# Substitution notes for a minibinder against a response regulator receiver domain

The target is a response regulator receiver domain-containing protein from *Pseudobacteriovorax antillogorgiicola*.

Target sequence: MVMQVSYRGLLPLTMAVVRHEHKHDSCLEETNRSSINQTCDEEVFMKEVLVIDDDIDIMILICDILSTNNFVCQGLDSPQRALELGFDALSKFDLIFTDVKMPEVDGFEFIHHLRQMGVDAPVIAVTGLHDRGDSLLDRDDGRLRQKPNMIISKPFRFEDVLEAQHYL

Starting binder sequence: SREEALERILLRYLLRRRRKETGSDDPLETAAEVMRENGFVPDPDAPLSPEEAAFARRVVAEAQ

Co-folded model of the target and the binder:
């Protein structure tokens, strides 16, 4: 993912900031947690996200972005390690991000395994090329794959990651 | 501030990635490269604007 910061690099950040005003309304009240039980505030109940990407820098970036919107993130570098968490742990996540191209088990195969286990969390696939994710879903190689709820292409913007909140 | 949080996130990512690419541990060198690659090319004959100077300080601070 690449975000441009120019000599006048305030402009792109200003546009990104406009999109997170939704969180600002919530955070404006976070310092007064004693005052508002009637707000039905989700600030008390953090949402949990799993992020799977063998590129550690991208995994951390996604986690950091989501943390600005009341997510608690767990990052893993392999879908096999994620599946080893088991149904009980996986079922606690409200949202899952997965890279598509990963060794041995790709992101769409990972989704198939999740659904086979009975894990229903929405899954956001992150792909390095726009069309490669689609062609992988159509591949006739005997592997079982399922579609994600949303696809984000690398390079992506902060807004693309935050748009995943739509599936909560 | 949320603007500051998002900028820090972006800068942290860019600086981490640049360190991997160059193998350099020099935070000032890393900060300079990130700024240059993202269009910060100051005119040596002109002083930085207050906004430009503040941005440069934030990048250097995040690099350290």

All structures and outcomes below are computed; no binding or structural experiment has tested them.

## Design 1: R17Q

The substitution R17Q replaces a positively charged residue in the first helix of the binder with a neutral, polar one. It is predicted to be damaging, and the starting sequence remains the parent sequence. In the parent, binder Arg17 forms a salt bridge with target Asp55. Gln17 makes only a slight contact with target Asp57, and as the pose shifts, binder Lys20 also loses its packing against Asp57. The likely reason is charge: glutamine is polar but cannot form a salt bridge with an acidic residue.

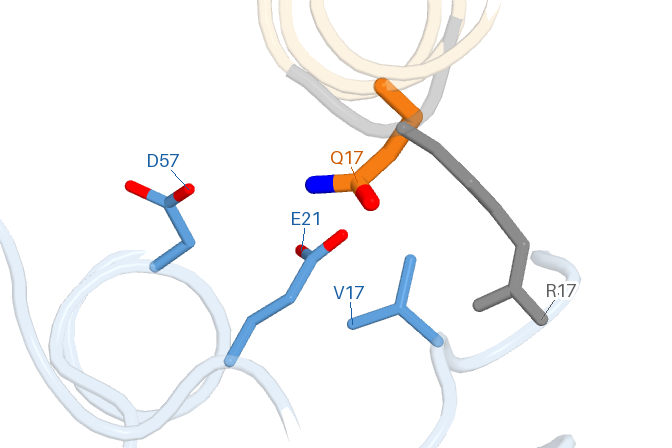
*R17Q, with the old side chain in gray, the new one in orange and target residues Val17, Glu21 and Asp57 in blue; the old binder is laid onto the new pose. Each close-up shows one of several predicted models, with close polar atoms joined by dashes; some don't hold up in repeat predictions, and the text doesn't count them.*

## Design 2: A5Q + Y13F

Two substitutions in the first helix are made together: A5Q lengthens a small side chain and makes it polar, while Y13F removes a hydroxyl group from an aromatic ring. The pair is predicted to be advantageous and becomes the parent sequence. Binder Ala5 has no lasting target contact, and Gln5 grazes target Thr68. Binder Tyr13 packs against target Asp57, Ile58 and Leu61; Phe13 keeps all three and adds Val17. The pose shifts, so that binder Arg17 gains a salt bridge with target Asp57 while Lys20 loses its packing there. A ring without a hydroxyl plausibly suits the greasy neighbors Val17, Ile58 and Leu61, but the two substitutions are not separated here.

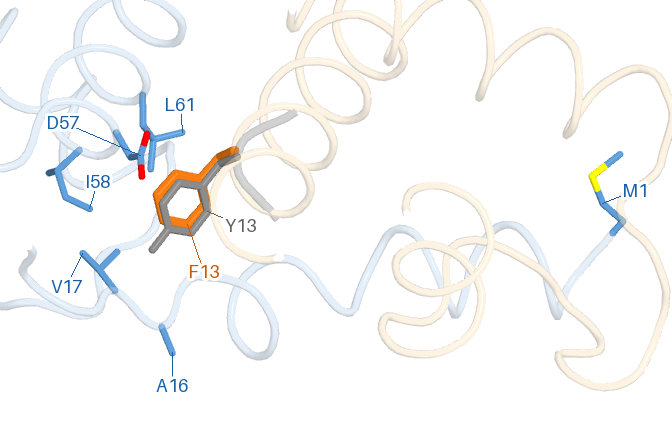
*Y13F, shown with target residues Met1, Ala16, Val17, Asp57, Ile58 and Leu61.*

## Design 3: I9L

I9L exchanges one hydrophobic residue for another with the same number of atoms but a different branching pattern, midway along the first helix. It is predicted to be severely damaging, and the parent sequence is unchanged. Binder Ile9 packs against target Asp64, Ile65 and Phe158. With Leu9 the model no longer settles on a trustworthy complex, so no replacement contacts can be read. Since hydrophobicity barely changes, side-chain shape is the more likely cause, which would mean a tightly fitted site.

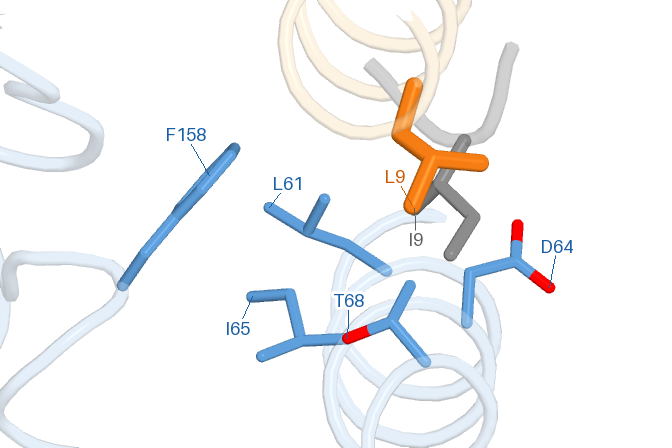
*I9L, shown with target residues Leu61, Asp64, Ile65, Thr68 and Phe158.*

## Design 4: E7A

E7A trims an acidic side chain in the first helix to a methyl group. It is predicted to be tolerated, with computed binding essentially level, and the parent sequence is retained. Binder Glu7 lies against target Arg8; Ala7 instead lies against target Tyr7. The pose moves a little, and binder Lys20 regains packing on target Asp57. The acidic group at this position appears to contribute little, perhaps because the small alanine still finds a neighbor.

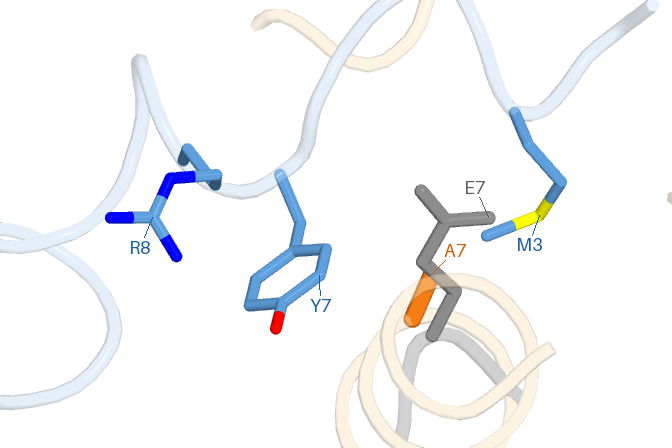
*E7A, shown with target residues Met3, Tyr7 and Arg8.*

## Design 5: L6R

L6R replaces a hydrophobic residue near the start of the first helix with a long, positively charged one. It is predicted to be advantageous and joins A5Q and Y13F in the parent sequence. Binder Leu6 packs against target Phe158. Arg6 keeps that packing and adds a salt bridge with target Glu159. In the shifted pose, binder Gln5 now packs properly against target Thr68, whereas binder Arg2 loses a hydrogen bond to target Asn69. Arginine probably suits this spot because its long chain can lie along an aromatic residue while its charge meets a neighboring acid.

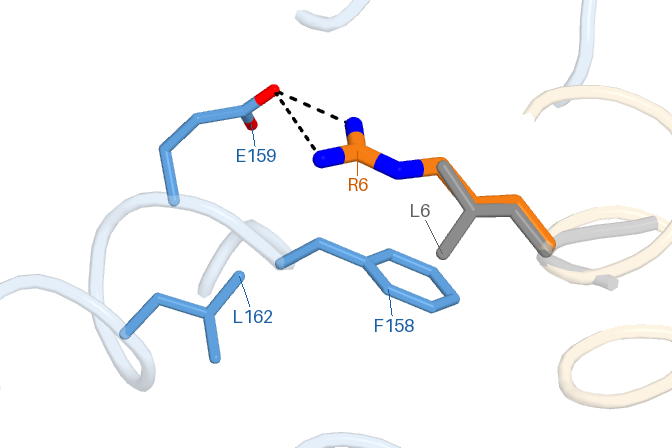
*L6R, shown with target residues Phe158, Glu159 and Leu162; the old binder is laid onto the new pose.*

## Design 6: E7F + L10F

Two bulky aromatic residues enter the first helix together, E7F replacing an acid and L10F replacing a smaller hydrophobic residue. The combination is predicted to be severely damaging, and the parent sequence stands. Binder Glu7 brushes target Met3 and Val5, and binder Leu10 packs against target Tyr7. With both phenylalanines present, the predicted complex is too uncertain to give contacts. Added bulk may crowd this stretch, but the design cannot show which substitution is responsible.

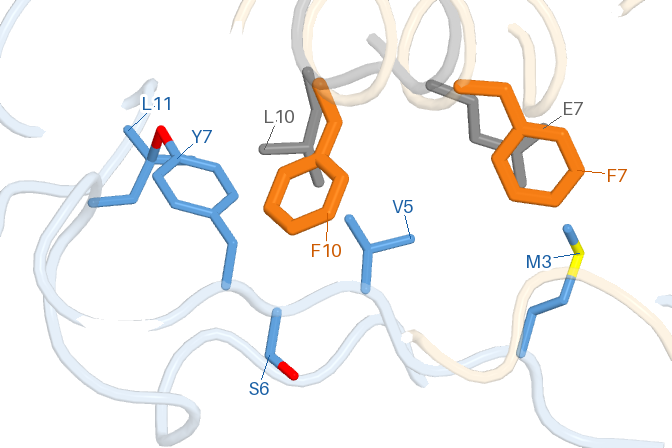
*E7F + L10F, shown with target residues Met3, Val5, Ser6, Tyr7 and Leu11; the variant is laid onto the earlier pose.*

## Design 7: Q5N + L10I + K20D

Three first-helix positions change at once: Q5N shortens a polar side chain, L10I alters the branching of a hydrophobic one, and K20D reverses a charge. Computed binding goes down sharply, and the parent sequence is kept. Beforehand, binder Gln5 packs against target Thr68, Leu10 against target Tyr7, and Lys20 forms a salt bridge with target Asp57. None of these contacts can be traced in the variant, whose pose is unreliable. K20D would place an acid near an acid, a plausible source of repulsion, though the other two substitutions may share the blame.

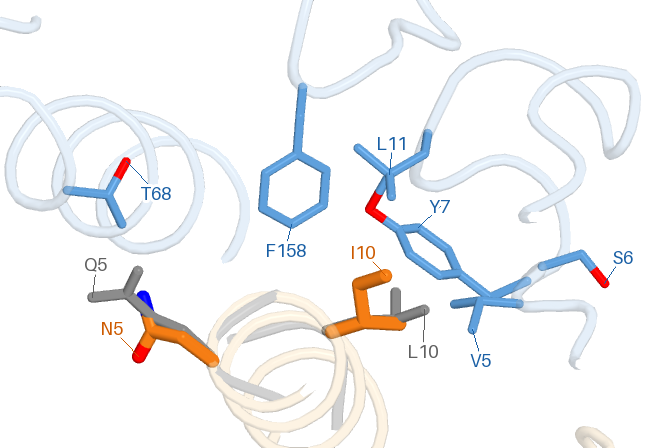
*Q5N and L10I, shown with target residues Val5, Ser6, Tyr7, Leu11, Thr68 and Phe158; the variant is laid onto the earlier pose.*

## Design 8: S1N + F13L

S1N swaps one small polar residue for a larger one at the binder's flexible start, and F13L replaces an aromatic ring with a branched aliphatic chain. The pair is predicted to be severely damaging, leaving the parent sequence as it was. Binder Ser1 has no lasting target contact, whereas Phe13 packs against target Asp57, Ile58 and Leu61. The variant yields no dependable arrangement of the two chains. Loss of the aromatic ring is the more natural suspect given those contacts, but S1N is not tested separately.

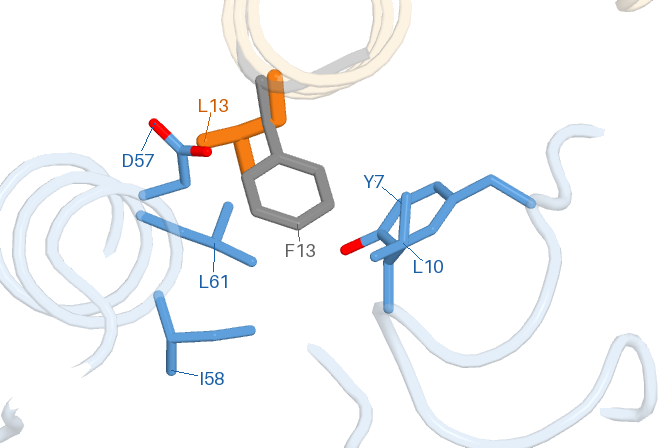
*F13L, shown with target residues Tyr7, Leu10, Asp57, Ile58 and Leu61; the variant is laid onto the earlier pose.*

## Design 9: E4A

E4A removes an acidic side chain near the beginning of the first helix. The substitution is predicted to be tolerated, with no real change in computed binding, and it is not carried forward. Neither binder Glu4 nor Ala4 holds a lasting contact with the target, although the pose shifts somewhat. A side chain that is not engaged with the target can plausibly be shortened at little cost.

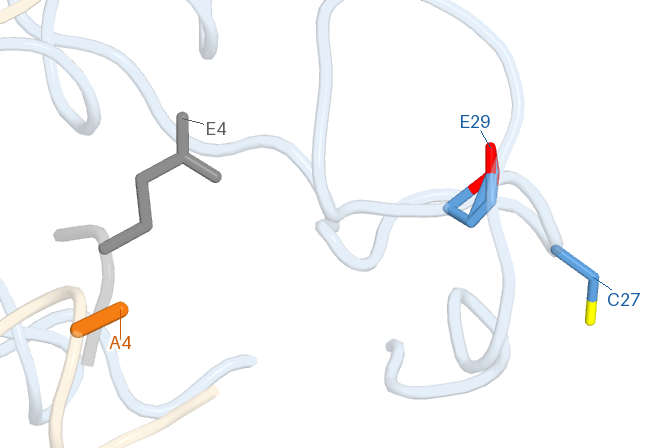
*E4A, shown with target residues Cys27 and Glu29.*

## Design 10: E4A + E51A + F55M

Here E4A is combined with two substitutions in the third helix: E51A removes another acid, and F55M exchanges an aromatic residue for a flexible hydrophobic one. The trio is predicted to be advantageous, and all three substitutions enter the parent sequence. None of the three positions touches the target steadily before or after, so the contacts do not explain the gain. Because E4A alone leaves computed binding level, the improvement seems to depend on E51A, F55M or the combination; which of these matters remains open.

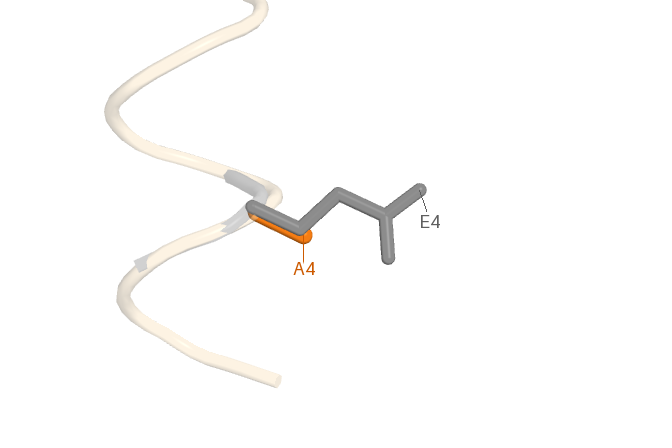
*E4A within the triple substitution; no target residue is close enough to be drawn, and the old binder is laid onto the new pose.*

## Design 11: I9F + L10K + F13I

Three neighboring positions in the first helix are altered: I9F adds an aromatic ring, L10K brings in a positive charge, and F13I removes a ring. Together they are predicted to be severely damaging, and the parent sequence is unaffected. Binder Ile9 packs against target Asp64, Ile65 and Phe158, Leu10 grazes Phe158, and Phe13 packs against Asp57, Ile58 and Leu61. The model cannot place the variant reliably. Changed shapes at positions 9 and 13 may disturb a close hydrophobic fit, but no single substitution can be held responsible.

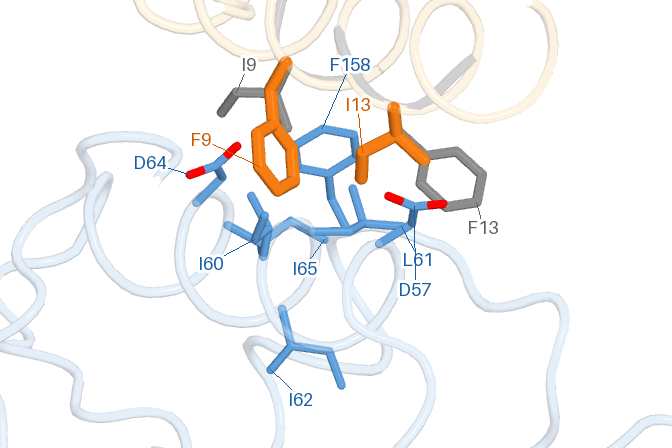
*I9F and F13I, shown with target residues Asp57, Ile60, Leu61, Ile62, Asp64, Ile65 and Phe158; the variant is laid onto the earlier pose.*

## Design 12: N38D

N38D turns a neutral polar residue at the second helix into an acidic one of similar size. It is predicted to be damaging, so the parent sequence holds. Binder Asn38 makes no lasting target contact; Asp38 grazes target Tyr7 and Arg8 in a noticeably different pose. An acid near an arginine would ordinarily be welcome, so these contacts do not account for the loss.

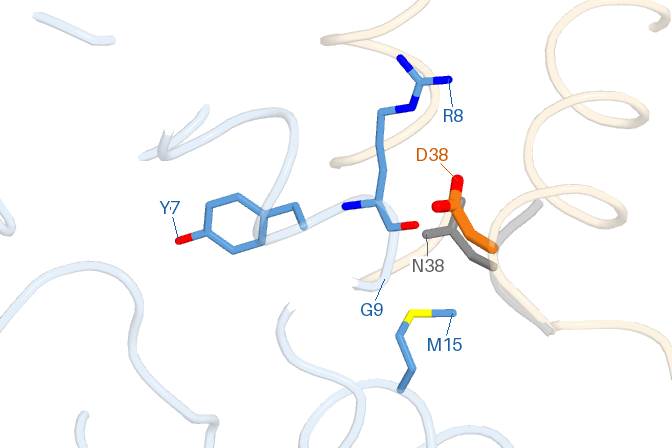
*N38D, shown with target residues Tyr7, Arg8, Gly9 and Met15; the old binder is laid onto the new pose.*

## Design 13: K20Q

K20Q neutralizes a positive charge toward the far end of the first helix while keeping a fairly long polar side chain. Computed binding goes down, and the parent sequence remains in place. Binder Lys20 both packs against target Asp57 and forms a salt bridge with it. Gln20 has only a light touch on that residue, and binder Arg17 loses its packing there too. The missing charge is the simplest explanation, since glutamine cannot replace the salt bridge.

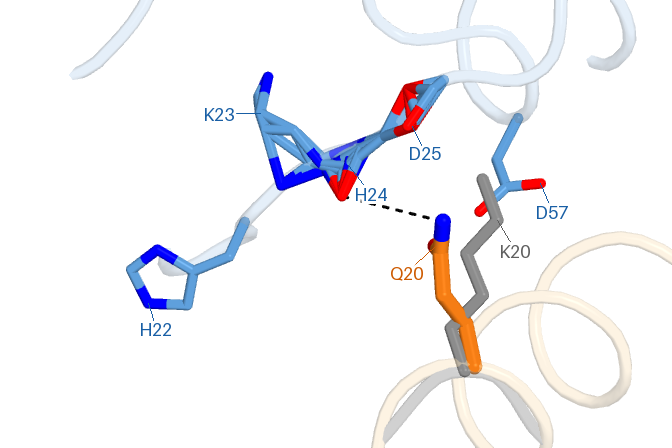
*K20Q, shown with target residues His22, Lys23, His24, Asp25 and Asp57; the old binder is laid onto the new pose.*

## Design 14: E7A + A32R

E7A returns, now joined by A32R, which places a long, charged residue on the second helix. The pair is predicted to be tolerated, with computed binding about level, and neither substitution is adopted. In this parent, binder Glu7 has no lasting target contact, and Ala7 merely grazes target Val17. Position 32 is unengaged both before and after. The pose differs, yet the result is consistent with two positions that carry little of the interface.

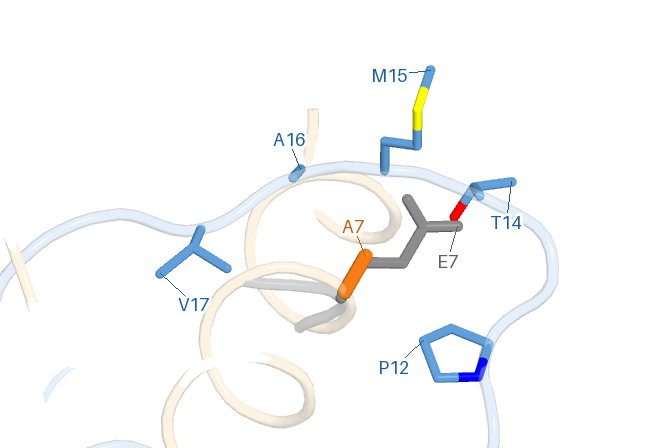
*E7A, shown with target residues Pro12, Thr14, Met15, Ala16 and Val17; the old binder is laid onto the new pose.*

## Design 15: R6Y + I9N + L10F

In the first helix, R6Y trades a charge for an aromatic ring, I9N makes a hydrophobic position polar, and L10F enlarges its neighbor. This set is predicted to be severely damaging, and the parent sequence persists. It puts at risk binder Arg6's packing on target Phe158 and salt bridge with Glu159, Ile9's packing on Asp64, Ile65 and Phe158, and Leu10's light touch on Phe158. No credible pose replaces them. A polar residue at position 9 seems ill-suited to hydrophobic neighbors, though the three effects cannot be separated.

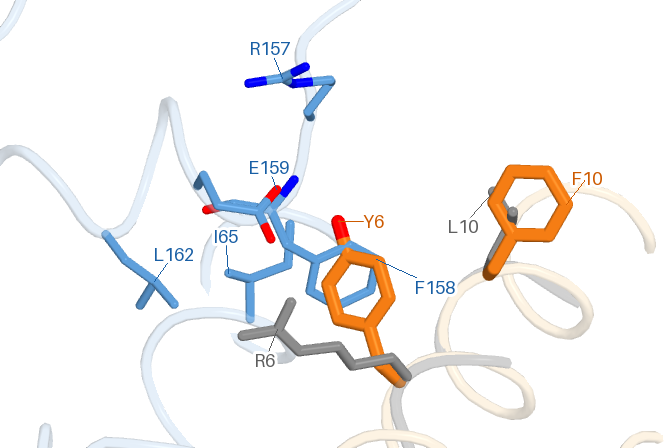
*R6Y and L10F, shown with target residues Ile65, Arg157, Phe158, Glu159 and Leu162; the variant is laid onto the earlier pose.*

## Design 16: I9D + R12V + K20N

I9D introduces an acid at a hydrophobic position, while R12V and K20N each remove a positive charge, all within the first helix. Computed binding falls steeply, and the parent sequence is preserved. Binder Ile9 packs against target Asp64, Ile65 and Phe158; Arg12 forms a salt bridge with Asp64, and Lys20 another with Asp57. The variant has no trustworthy pose. Adding negative charge and removing positive charge opposite acidic target residues is electrostatically unfavorable, which probably contributes, in proportions that remain unknown.

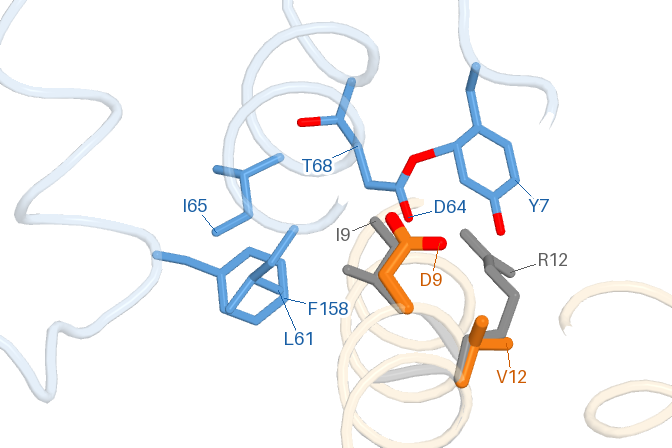
*I9D and R12V, shown with target residues Tyr7, Leu61, Asp64, Ile65, Thr68 and Phe158; the variant is laid onto the earlier pose.*

## Design 17: Q5N

Q5N, previously seen in a triple substitution, is now made alone and shortens the side chain while keeping its amide. It is predicted to be damaging, though less so than that triple, and the parent sequence is not altered. Binder Gln5 packs against target Thr68; Asn5 only skims it as the pose shifts. With the same polar group in both residues, the shorter reach of asparagine is the likely cause.

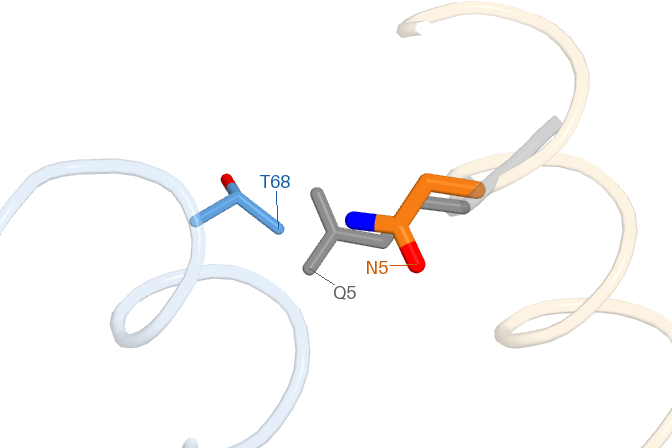
*Q5N, shown with target residue Thr68; the old binder is laid onto the new pose.*

## Design 18: E33Q + N38D

Two second-helix positions change: E33Q neutralizes an acid, and N38D creates one. The pair is predicted to be severely damaging, and the parent sequence does not change. Neither position has a lasting target contact in either version, so the interface offers no direct explanation. N38D is also unfavorable by itself, but the part played by E33Q is not isolated.

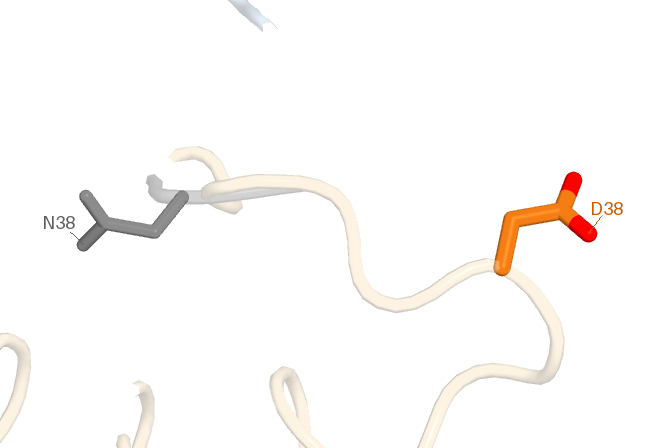
*N38D within the double substitution; no target residue is close enough to be drawn, and the old binder is laid onto the new pose.*

## Design 19: R12Y + F13K

At adjacent first-helix positions, R12Y replaces a positive charge with an aromatic ring, and F13K replaces an aromatic ring with a positive charge. Together they are predicted to be severely damaging and are not carried forward. Binder Arg12 forms a salt bridge with target Asp64, while Phe13 packs against target Asp57, Ile58 and Leu61. The variant's pose cannot be trusted. A likely factor is mismatched chemistry, with charge lost beside an acid and introduced beside hydrophobic residues.

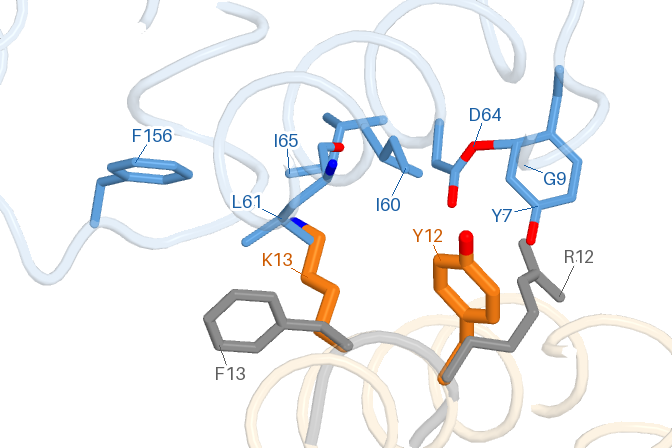
*R12Y + F13K, shown with target residues Tyr7, Gly9, Ile60, Leu61, Asp64, Ile65 and Phe156; the variant is laid onto the earlier pose.*

## Final sequence

The best design is the one reached with E4A + E51A + F55M, which also carries A5Q, L6R and Y13F. Its computed binding is far above that of the starting sequence, and its interface is modeled with confidence.

Final binder sequence: SREAQRERILLRFLLRRRRKETGSDDPLETAAEVMRENGFVPDPDAPLSPAEAAMARRVVAEAQ

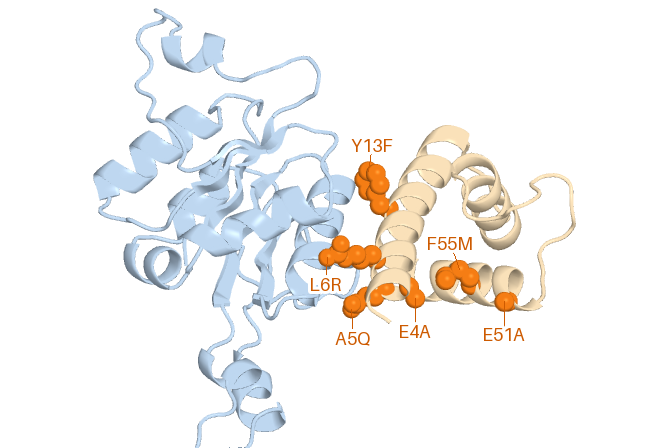
*The whole final complex, with the target in pale blue, the binder in pale orange and the side chains that differ from the start as orange spheres.*

## What this target wants from a binder

The predictions favor a first helix that combines hydrophobic packing with positive charge. Binder Ile9 sits against target Asp64, Ile65 and Phe158, and even leucine is strongly disfavored there, so isoleucine is best kept. Binder Phe13 packs on target Asp57, Ile58 and Leu61. An aromatic residue appears to suit it, although every replacement that fails there is tested alongside other substitutions.

Around this core, the target's acidic residues call for basic partners. Binder Arg17 pairs with target Asp55 and Asp57, and Lys20 with Asp57; neutralizing either one alone is unfavorable. Binder Arg12 pairs with Asp64, and its loss appears only in damaging combinations. At position 6, arginine serves both target Phe158 and Glu159, and it is favored over leucine. Position 5 benefits from the reach of glutamine toward target Thr68; asparagine falls short. Binder Arg16 also packs on target Ile60, but no substitution tests it.

Position 10 calls for caution: each replacement of leucine occurs in a failed combination, so its own effect is unknown. Position 7 accepts alanine, and position 4 does so without measurable benefit on its own. Distance from the target does not guarantee freedom, however: N38D is unfavorable without a clear contact-based reason, and the gain that arrives with E51A and F55M is equally unexplained. Overall, the predictions favor keeping the first helix basic and closely packed, and avoiding acidic or neutral replacements where it faces the target's aspartates.